# Designing a minibinder against LpqN

The target is lipoprotein LpqN from Mycolicibacterium brumae.

Target sequence: MTVTQRNRFRNASVLLVGALLIGGCSTNSADPVVDAAPASTCVAPADGDKAWFAVPPIGDDAPRVWLPEVKGWTQRDAPSPDYQILLENKDMAADGTHPMLTITVTELADKPDPSDALKDFVTGMQAKYAEAGGTAPDGVEAQPADVCGLPARRVTYALPLRDEGTLDVLAMSTAMTVGDEVYIVSMGMHSPVGKDEKYRADARRFQNEWRVVVPGEAQN

Starting minibinder: MIYVFHLVRKNDDGSYELYMGIANSLEEVKKFAKKVVPDFDDDEIDDDDDEFQLDDSYSIVILN

Computed backbone of the complex, before any changes:
């Protein structure tokens, strides 16, 4: 059993594209380079491609975001310009509430390392709710994730509502350095029907297919 | 330090909307809340609170 068997098979999708370099020694040139930051592997959709919602950027040098067009999900005006886009699915309503999806892009003033920003996105939430002794949303779960090859964190929880019932919440954040700035890009979803398989399938599509592209990187 | 927060708004028709945000300071959280909840009172949030139940129409949780 080779030491890199699992990575080789997942990276073999990449390496089969790159042809499992039998030179093997591609790994010797891949010594950990502390200065190299991960780059987005996603390609910006063509201008006007109707298979995508193009998320308006917060600035020319900020990360760009696209969401896949998913049947039943439509854009509406957000209540604040702090949301770059708001999508909703009114066909999945329960008790008058329906699923919503938002994108935010935030420039982090303190310029933390992106991995520390993602850690803070998760760790504070988990620690605060553990200390609260059951006054917090149930079942805060956090998992490592990936968007476009960029490190990400996914958090899920069930938020109890005052009128009895729950909103199922999913948040997925990635963070990166662009020039001298650090950004965190977040997708937030909530749903009154979080256990419905149709909603879950849509949520998986958004999680798996959204694209975050860093300006100035070679794409294509 | 980042401030992860969510705000739950209950609309007049009884529906709920959850707005999640990430801010650089407590003042940014308050600015966000004022945009989403027109009657938001800045004095109802301070640094040692982790959840606010301000009335039946909304609540906000700061997850720092």
């Amino acid at each position: 059993m080779t030491v890199t068997q699992r990575n080789r098979f997942r990276n073999a999708s990449v390496l089969l594209v790159g042809a499992l370099l039998i030179g093997g020694c591609s790994t010797n040139s891949a010594d950990p380079v502390v200065d190299a930051a991960p780059a987005s592997t996603c390609v910006a959709p063509a201008d006007g491609d109707k298979a995508w919602f193009a998320v308006p950027p917060i600035g020319d040098d900020a990360p760009r975001v696209w969401l896949p067009e998913v049947k039943g999900w439509t854009q509406r005006d957000a209540p604040s310009p702090d949301y770059q886009i708001l999508l909703e699915n009114k066909d999945m309503a329960a008790d008058g509430t329906h699923p919503m999806l938002t994108i935010t892009v935030t420039e982090l003033a303190d310029k933390p390392d992106p991995s520390d920003a993602l850690k803070d996105f998760v760790t504070g939430m988990q620690a605060k709710y553990a200390e609260a002794g059951g006054t917090a949303p149930d079942g805060v779960e956090a998992q490592p994730a990936d968007v476009c090859g960029l490190p990400a964190r996914r958090v899920t929880y069930a938020l109890p509502l005052r009128d009895e019932g729950t909103l199922d919440v999913l948040a997925m954040s990635t963070a990166m350095t662009v020039g001298d700035e650090v950004y965190i890009v977040s997708m937030g979803m909530h749903s009154p029907v979080g256990k419905d398989e149709k909603y879950r399938a849509d949520a998986r599509r958004f999680q798996n297919e959204w694209r975050v592209v860093v300006p100035g990187e070679a794409q294509n | 330090m980042i401030y992860v927060f969510h705000l739950v708004r209950k609309n007049d028709d009884g529906s709920y909307e959850l707005y999640m945000g990430i801010a650089n300071s407590l003042e940014e959280v308050k600015k966000f809340a004022k945009k989403v909840v027109p009657d938001f009172d800045d004095d109802e949030i301070d640094d040692d609170d982790d959840e606010f139940q301000l009335d039946d129409s909304y609540s906000i949780v700061i997850l720092n």

The structures and outcomes described here are all computed predictions, and none has been measured.

## The binder's second strand and its surroundings

The first step replaces binder residue E17->Y, and the design underperforms in silico. In the second strand, E17 forms a salt bridge with target R76 and rests against target M100. Tyrosine still reaches both, but a neutral hydrogen bond takes the place of the charge pair, and binder Y19 loses its hold on those same residues. The arginine probably prefers an acidic partner.

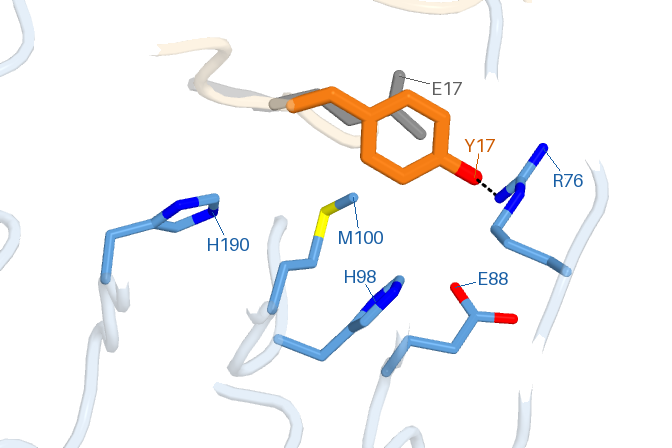
Binder replacement E17->Y near target R76 and M100, with the old side chain gray, the new one orange and target residues blue. Only one of the repeated predictions is pictured each time, with dashes for its possible hydrogen bonds; the text counts only contacts that most of the models share.

With Y19->H and F32->Y, the modelled interaction gets weaker. Y19 lies across target P79, Y83 and M100 and hydrogen-bonds to R76, whereas the smaller, more polar histidine only grazes the surface. In the binder's helix, Y32 trades contact with target D82 and Y83 for a hydrogen bond to Q84. Both replacements pull away from target Y83, so either could be responsible.

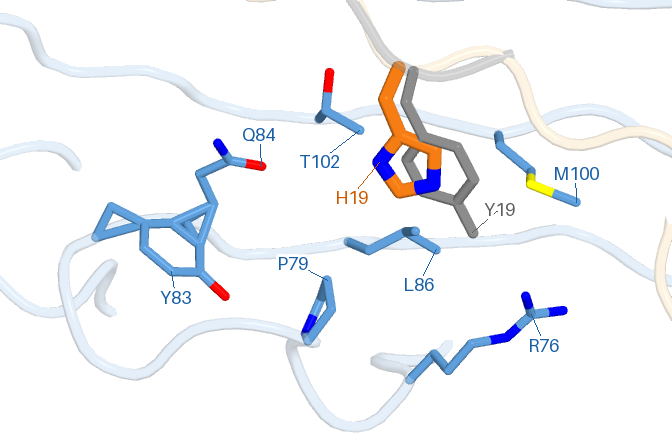
Y19->H with target residues including P79, Y83 and M100.

Next come L18->F and L63->Q, which together underperform in silico. F18 keeps the backbone hydrogen bond to target H190 and adds contact with the greasy L159, L167 and V169. Near the binder's C-terminus, Q63 leaves target M125 and Y129 for G124 and A127. Losing that hydrophobic contact may outweigh any gain, though the pairing leaves this open.

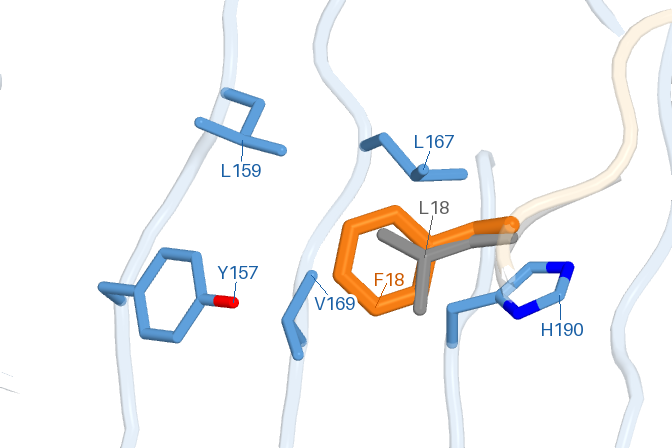
L18->F among target L159, L167, V169 and H190.

Combining Y16->R with I22->T weakens the modelled interaction. R16 gives up the tyrosine's contacts with target L161 and D163 for a salt bridge to E164 and bonds to the nearby loop backbone. T22 hydrogen-bonds to target T104 and T106 but lets go of I184, and the binder settles differently. The new polar bonds seem a poor exchange for nonpolar packing.

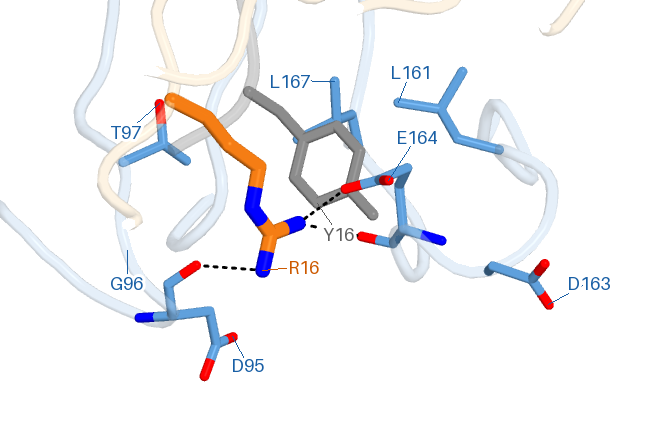
Y16->R beside target D95, T97, L161 and E164.

The pair E17->Q and D50->Y also underperforms the parent in silico. Glutamine touches target L86 and M100 but cannot form the salt bridge with R76, and binder Y19 again loses R76 and M100. Y50, in a loop, leaves target K128 and finds no lasting partner. The result fits a need for charge at binder position 17, although the loop replacement may contribute.

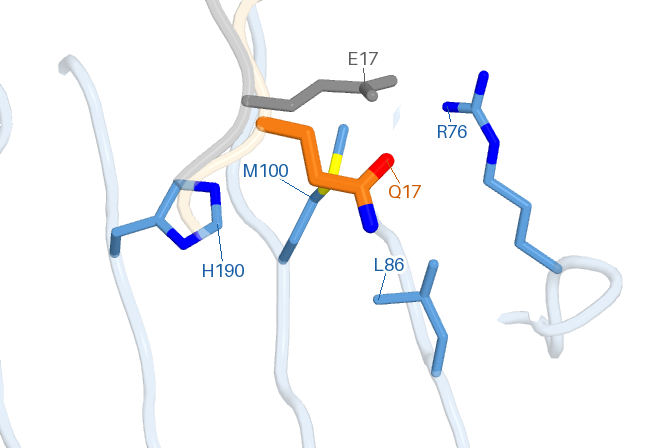
E17->Q with target R76, L86 and M100.

When Y16->S is paired with N24->K, the modelled interaction gets much weaker. The binder can no longer be placed reliably, so only the parent's contacts offer clues. Serine is probably too short to cover target L161 as Y16 does. Lysine is unlikely to reproduce the hydrogen bonds from N24, just past the strand, to the backbone of target E107 and A109.

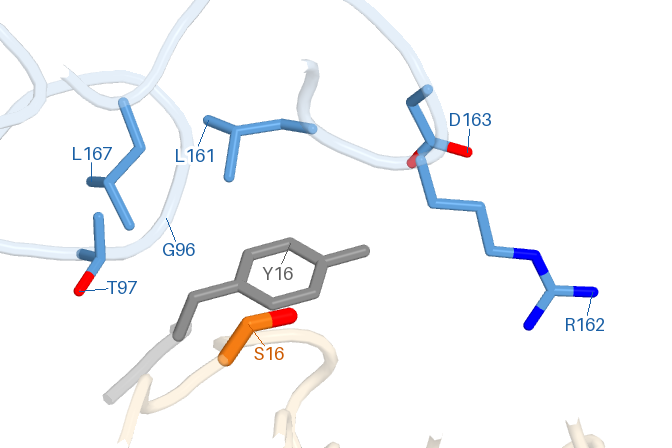
Y16->S with target T97, L161 and D163.

## The helix and the central strands

On its own, K35->R outperforms the parent in silico and is carried forward. Both side chains reach from the binder's helix to touch target S80 and form a salt bridge with D82. Arginine's broad guanidinium group may suit the carboxylate better, but the contacts do not explain the gain: target P81 slips away, as do backbone hydrogen bonds from binder I22 and D55.

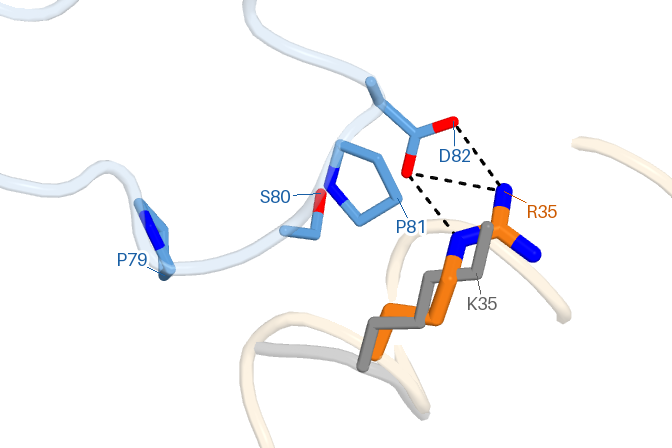
K35->R next to target S80, P81 and D82.

The step with V4->W and L18->K underperforms by a wide margin in silico, and no trustworthy binding arrangement emerges. In the parent, V4 in the first strand meets target F121, while L18 sits against L167, V169 and H190. Tryptophan could crowd the first site, and lysine would bring a charge into the largely nonpolar second one. Either might suffice.

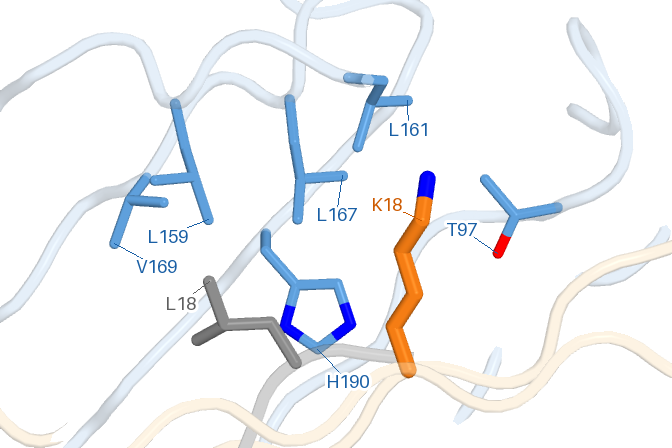
L18->K among target L167, V169 and H190.

Y16->I together with M20->V leaves the modelled interaction about as strong as before, and the parent stays. I16 preserves the backbone hydrogen bond to target T97 and the contact with L161, while dropping the bond to D163. V20 keeps its backbone bond to target Y83 but no longer reaches A171. Given the arginine and serine results, binder position 16 seems to need nonpolar bulk more than tyrosine specifically.

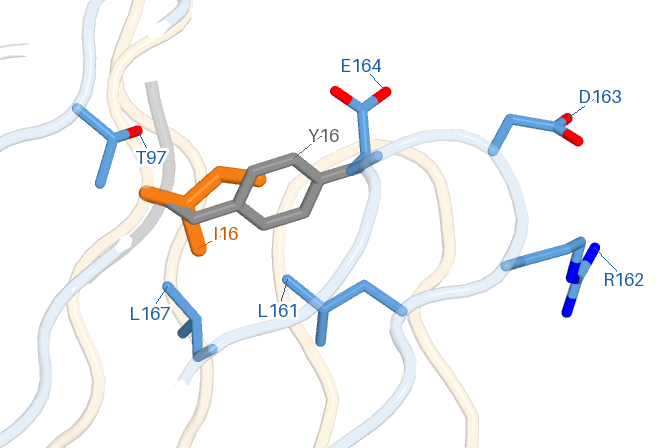
Y16->I beside target T97, L161 and E164.

S15->A with I62->F performs on a par with the parent in silico, and neither is kept. Old and new side chains alike only brush the target, at G96 and T97 for binder position 15 and at K128 for position 62 in the fourth strand. These replacements apparently alter little that the target can sense.

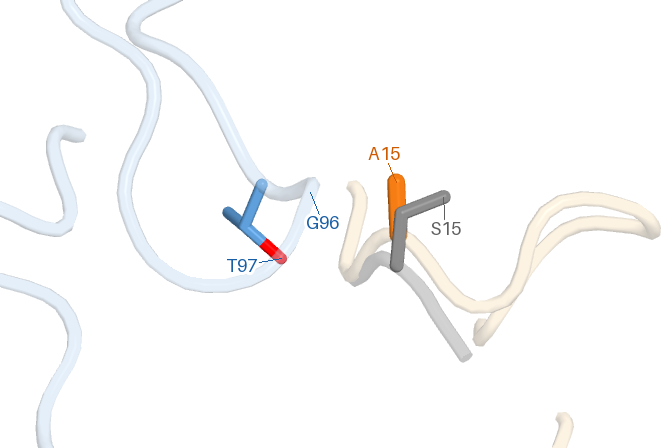
S15->A near target G96 and T97.

With Y19->F and G21->Q, the modelled interaction gets stronger, and this design becomes the parent. F19 gives up the hydroxyl bond to target R76 but still covers P79, Y83 and M100, adding L86 and a backbone bond to Y83. Where glycine offered almost nothing, Q21 hydrogen-bonds to the backbone of target D82 and lies against Y83 and T104. Binder I22 also regains its backbone bond to target T106. The strand appears better seated, though the credit cannot be divided.

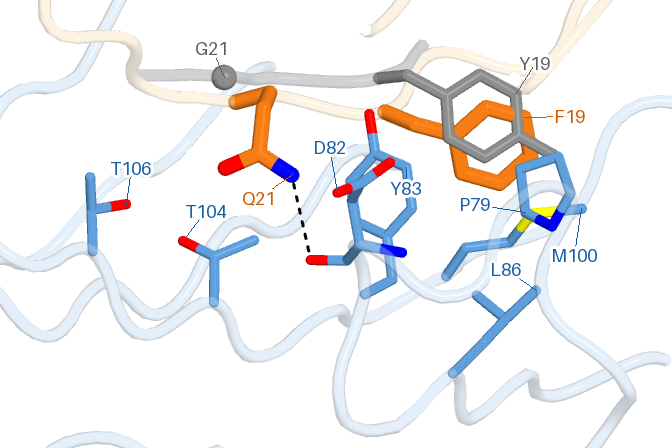
Y19->F and G21->Q with target P79, D82, Y83, L86, M100 and T104.

## The helix, the outer strands and the C-terminus

R35->M and E51->D together underperform badly in silico. Methionine touches target S80 and P81 but cannot pair with D82, and the binder moves on the surface. Position 51, in the binder's third strand, has no persistent target contact with either acid. The lost salt bridge is a plausible cause, but aspartate also tends to favor strands less than glutamate does.

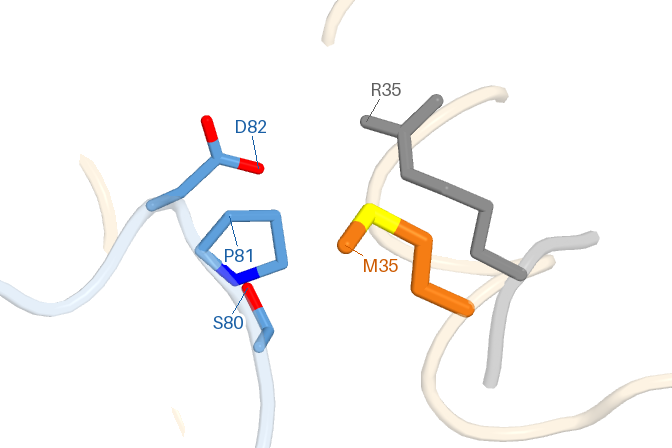
R35->M near target S80, P81 and D82, with the old binder superposed on the new pose.

Pairing E51->D with L63->I makes the modelled interaction far weaker. D51 now contacts target Y129 and the backbone of A130, while I63 abandons M125 and K128 for G124. The binder is displaced, with its L7 losing target P79 and its L18 losing L167. Both designs containing D51 fare poorly, which casts suspicion on it without isolating it.

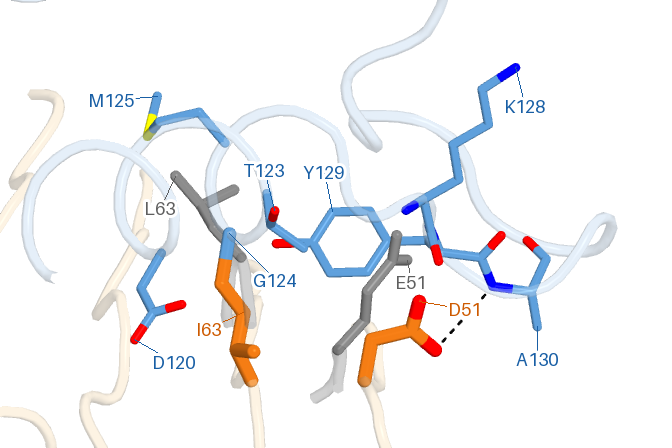
L63->I and E51->D near target G124, M125, K128, Y129 and A130, with the old binder superposed on the new pose.

L63->M alone roughly matches the parent in silico and is not adopted. Methionine retains target M125 and trades K128 for P137, Y157 and L159, while binder M20 loses target F121. Unlike glutamine and isoleucine here, it stays on M125, which suggests that this contact matters more than further reach.

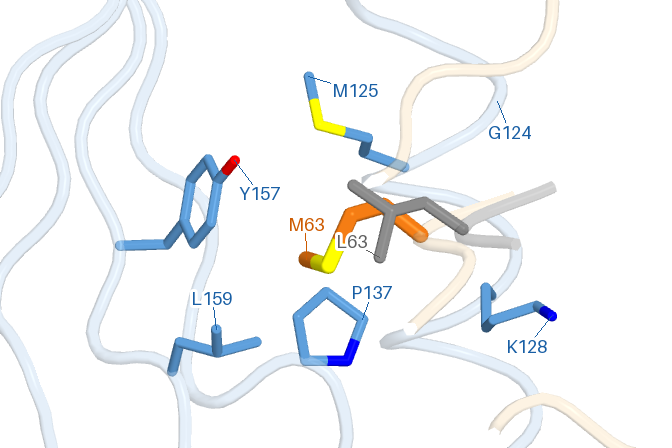
L63->M among target M125, P137, Y157 and L159.

After I62->E, the modelled interaction is weaker. Isoleucine only skims target K128, and glutamate makes no stable contact, yet the binder shifts and its L7 comes off target P79. Direct contacts explain little here. Since the design with phenylalanine holds level, a large hydrophobic residue may support the binder's own fold.

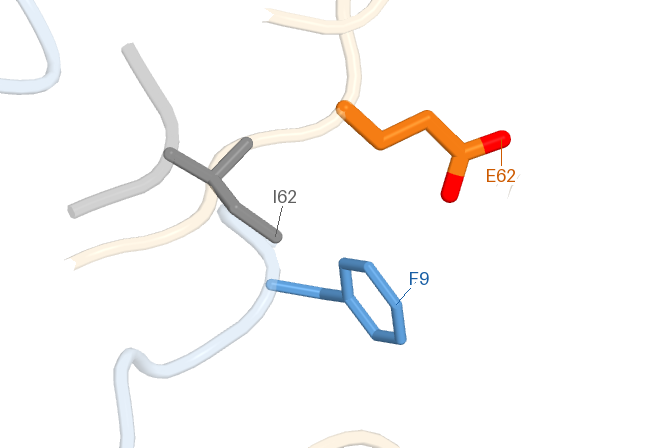
I62->E and target F9, with the old binder superposed on the new pose.

The combination of S59->Y and N64->S outperforms the parent in silico and takes its place. Serine 59 in the binder's fourth strand has no regular partner, whereas tyrosine lies against target R162. That arginine also gains a salt bridge from binder E51 and a hydrogen bond from binder Q53. S64 touches target G124 just as asparagine does. The cluster around R162 is the likelier explanation, though neither replacement is tested alone.

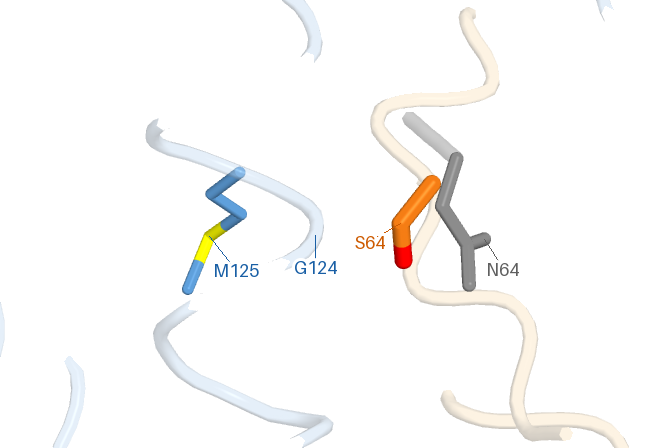
N64->S beside target G124 and M125.

With D46->S and I62->A, the design falls far short of the parent in silico. Binder loop position 46 stays clear of the target either way. A62 loses the backbone hydrogen bond that I62 now makes to target K128, and binder Q21 and I22 lose contacts with target T104 and T106. These distant effects again suggest a structural role for I62, although D46 may have one too.

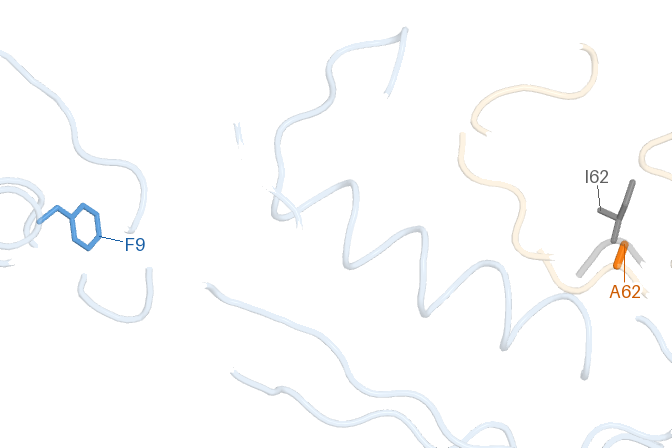
I62->A, drawn with target F9.

## What LpqN wants from a binder

The best design carries K35->R, Y19->F, G21->Q, S59->Y and N64->S. It greatly outperforms the start in silico, and its interface is predicted with confidence.

Final minibinder: MIYVFHLVRKNDDGSYELFMQIANSLEEVKKFAKRVVPDFDDDEIDDDDDEFQLDDSYYIVILS

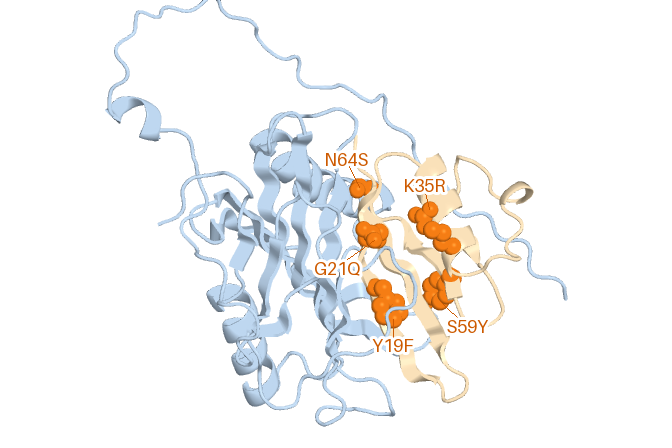
The final complex, with the target pale blue, the binder pale orange and side chains that differ from the start as orange spheres.

The predictions favor an interface built on the binder's second strand, with backbone hydrogen bonds to target T97, H190, Y83 and T106. Along it, they favor nonpolar bulk at binder position 16 against target L161, an acid at 17 for R76, and leucine at 18 near L167. Phenylalanine at 19 suits the target's P79, Y83, L86 and M100, alongside glutamine at 21 reaching the D82 backbone. Binder V4, M20 and I22 cover target F121, and binder N24 bonds to the backbone of target E107 and A109.

Around that strand, the predictions favor arginine at binder position 35 for target D82, and binder E51, Q53 and Y59 gathered around target R162. They also prefer a large hydrophobic residue at binder position 62, and leucine or methionine at 63 against target M125.

They disfavor removing the charge at binder positions 17 or 35, putting polar side chains on the hydrophobic patches, shortening E51, and making position 62 small or acidic. Much of this rests on paired replacements, so the preferences at individual positions remain inferences.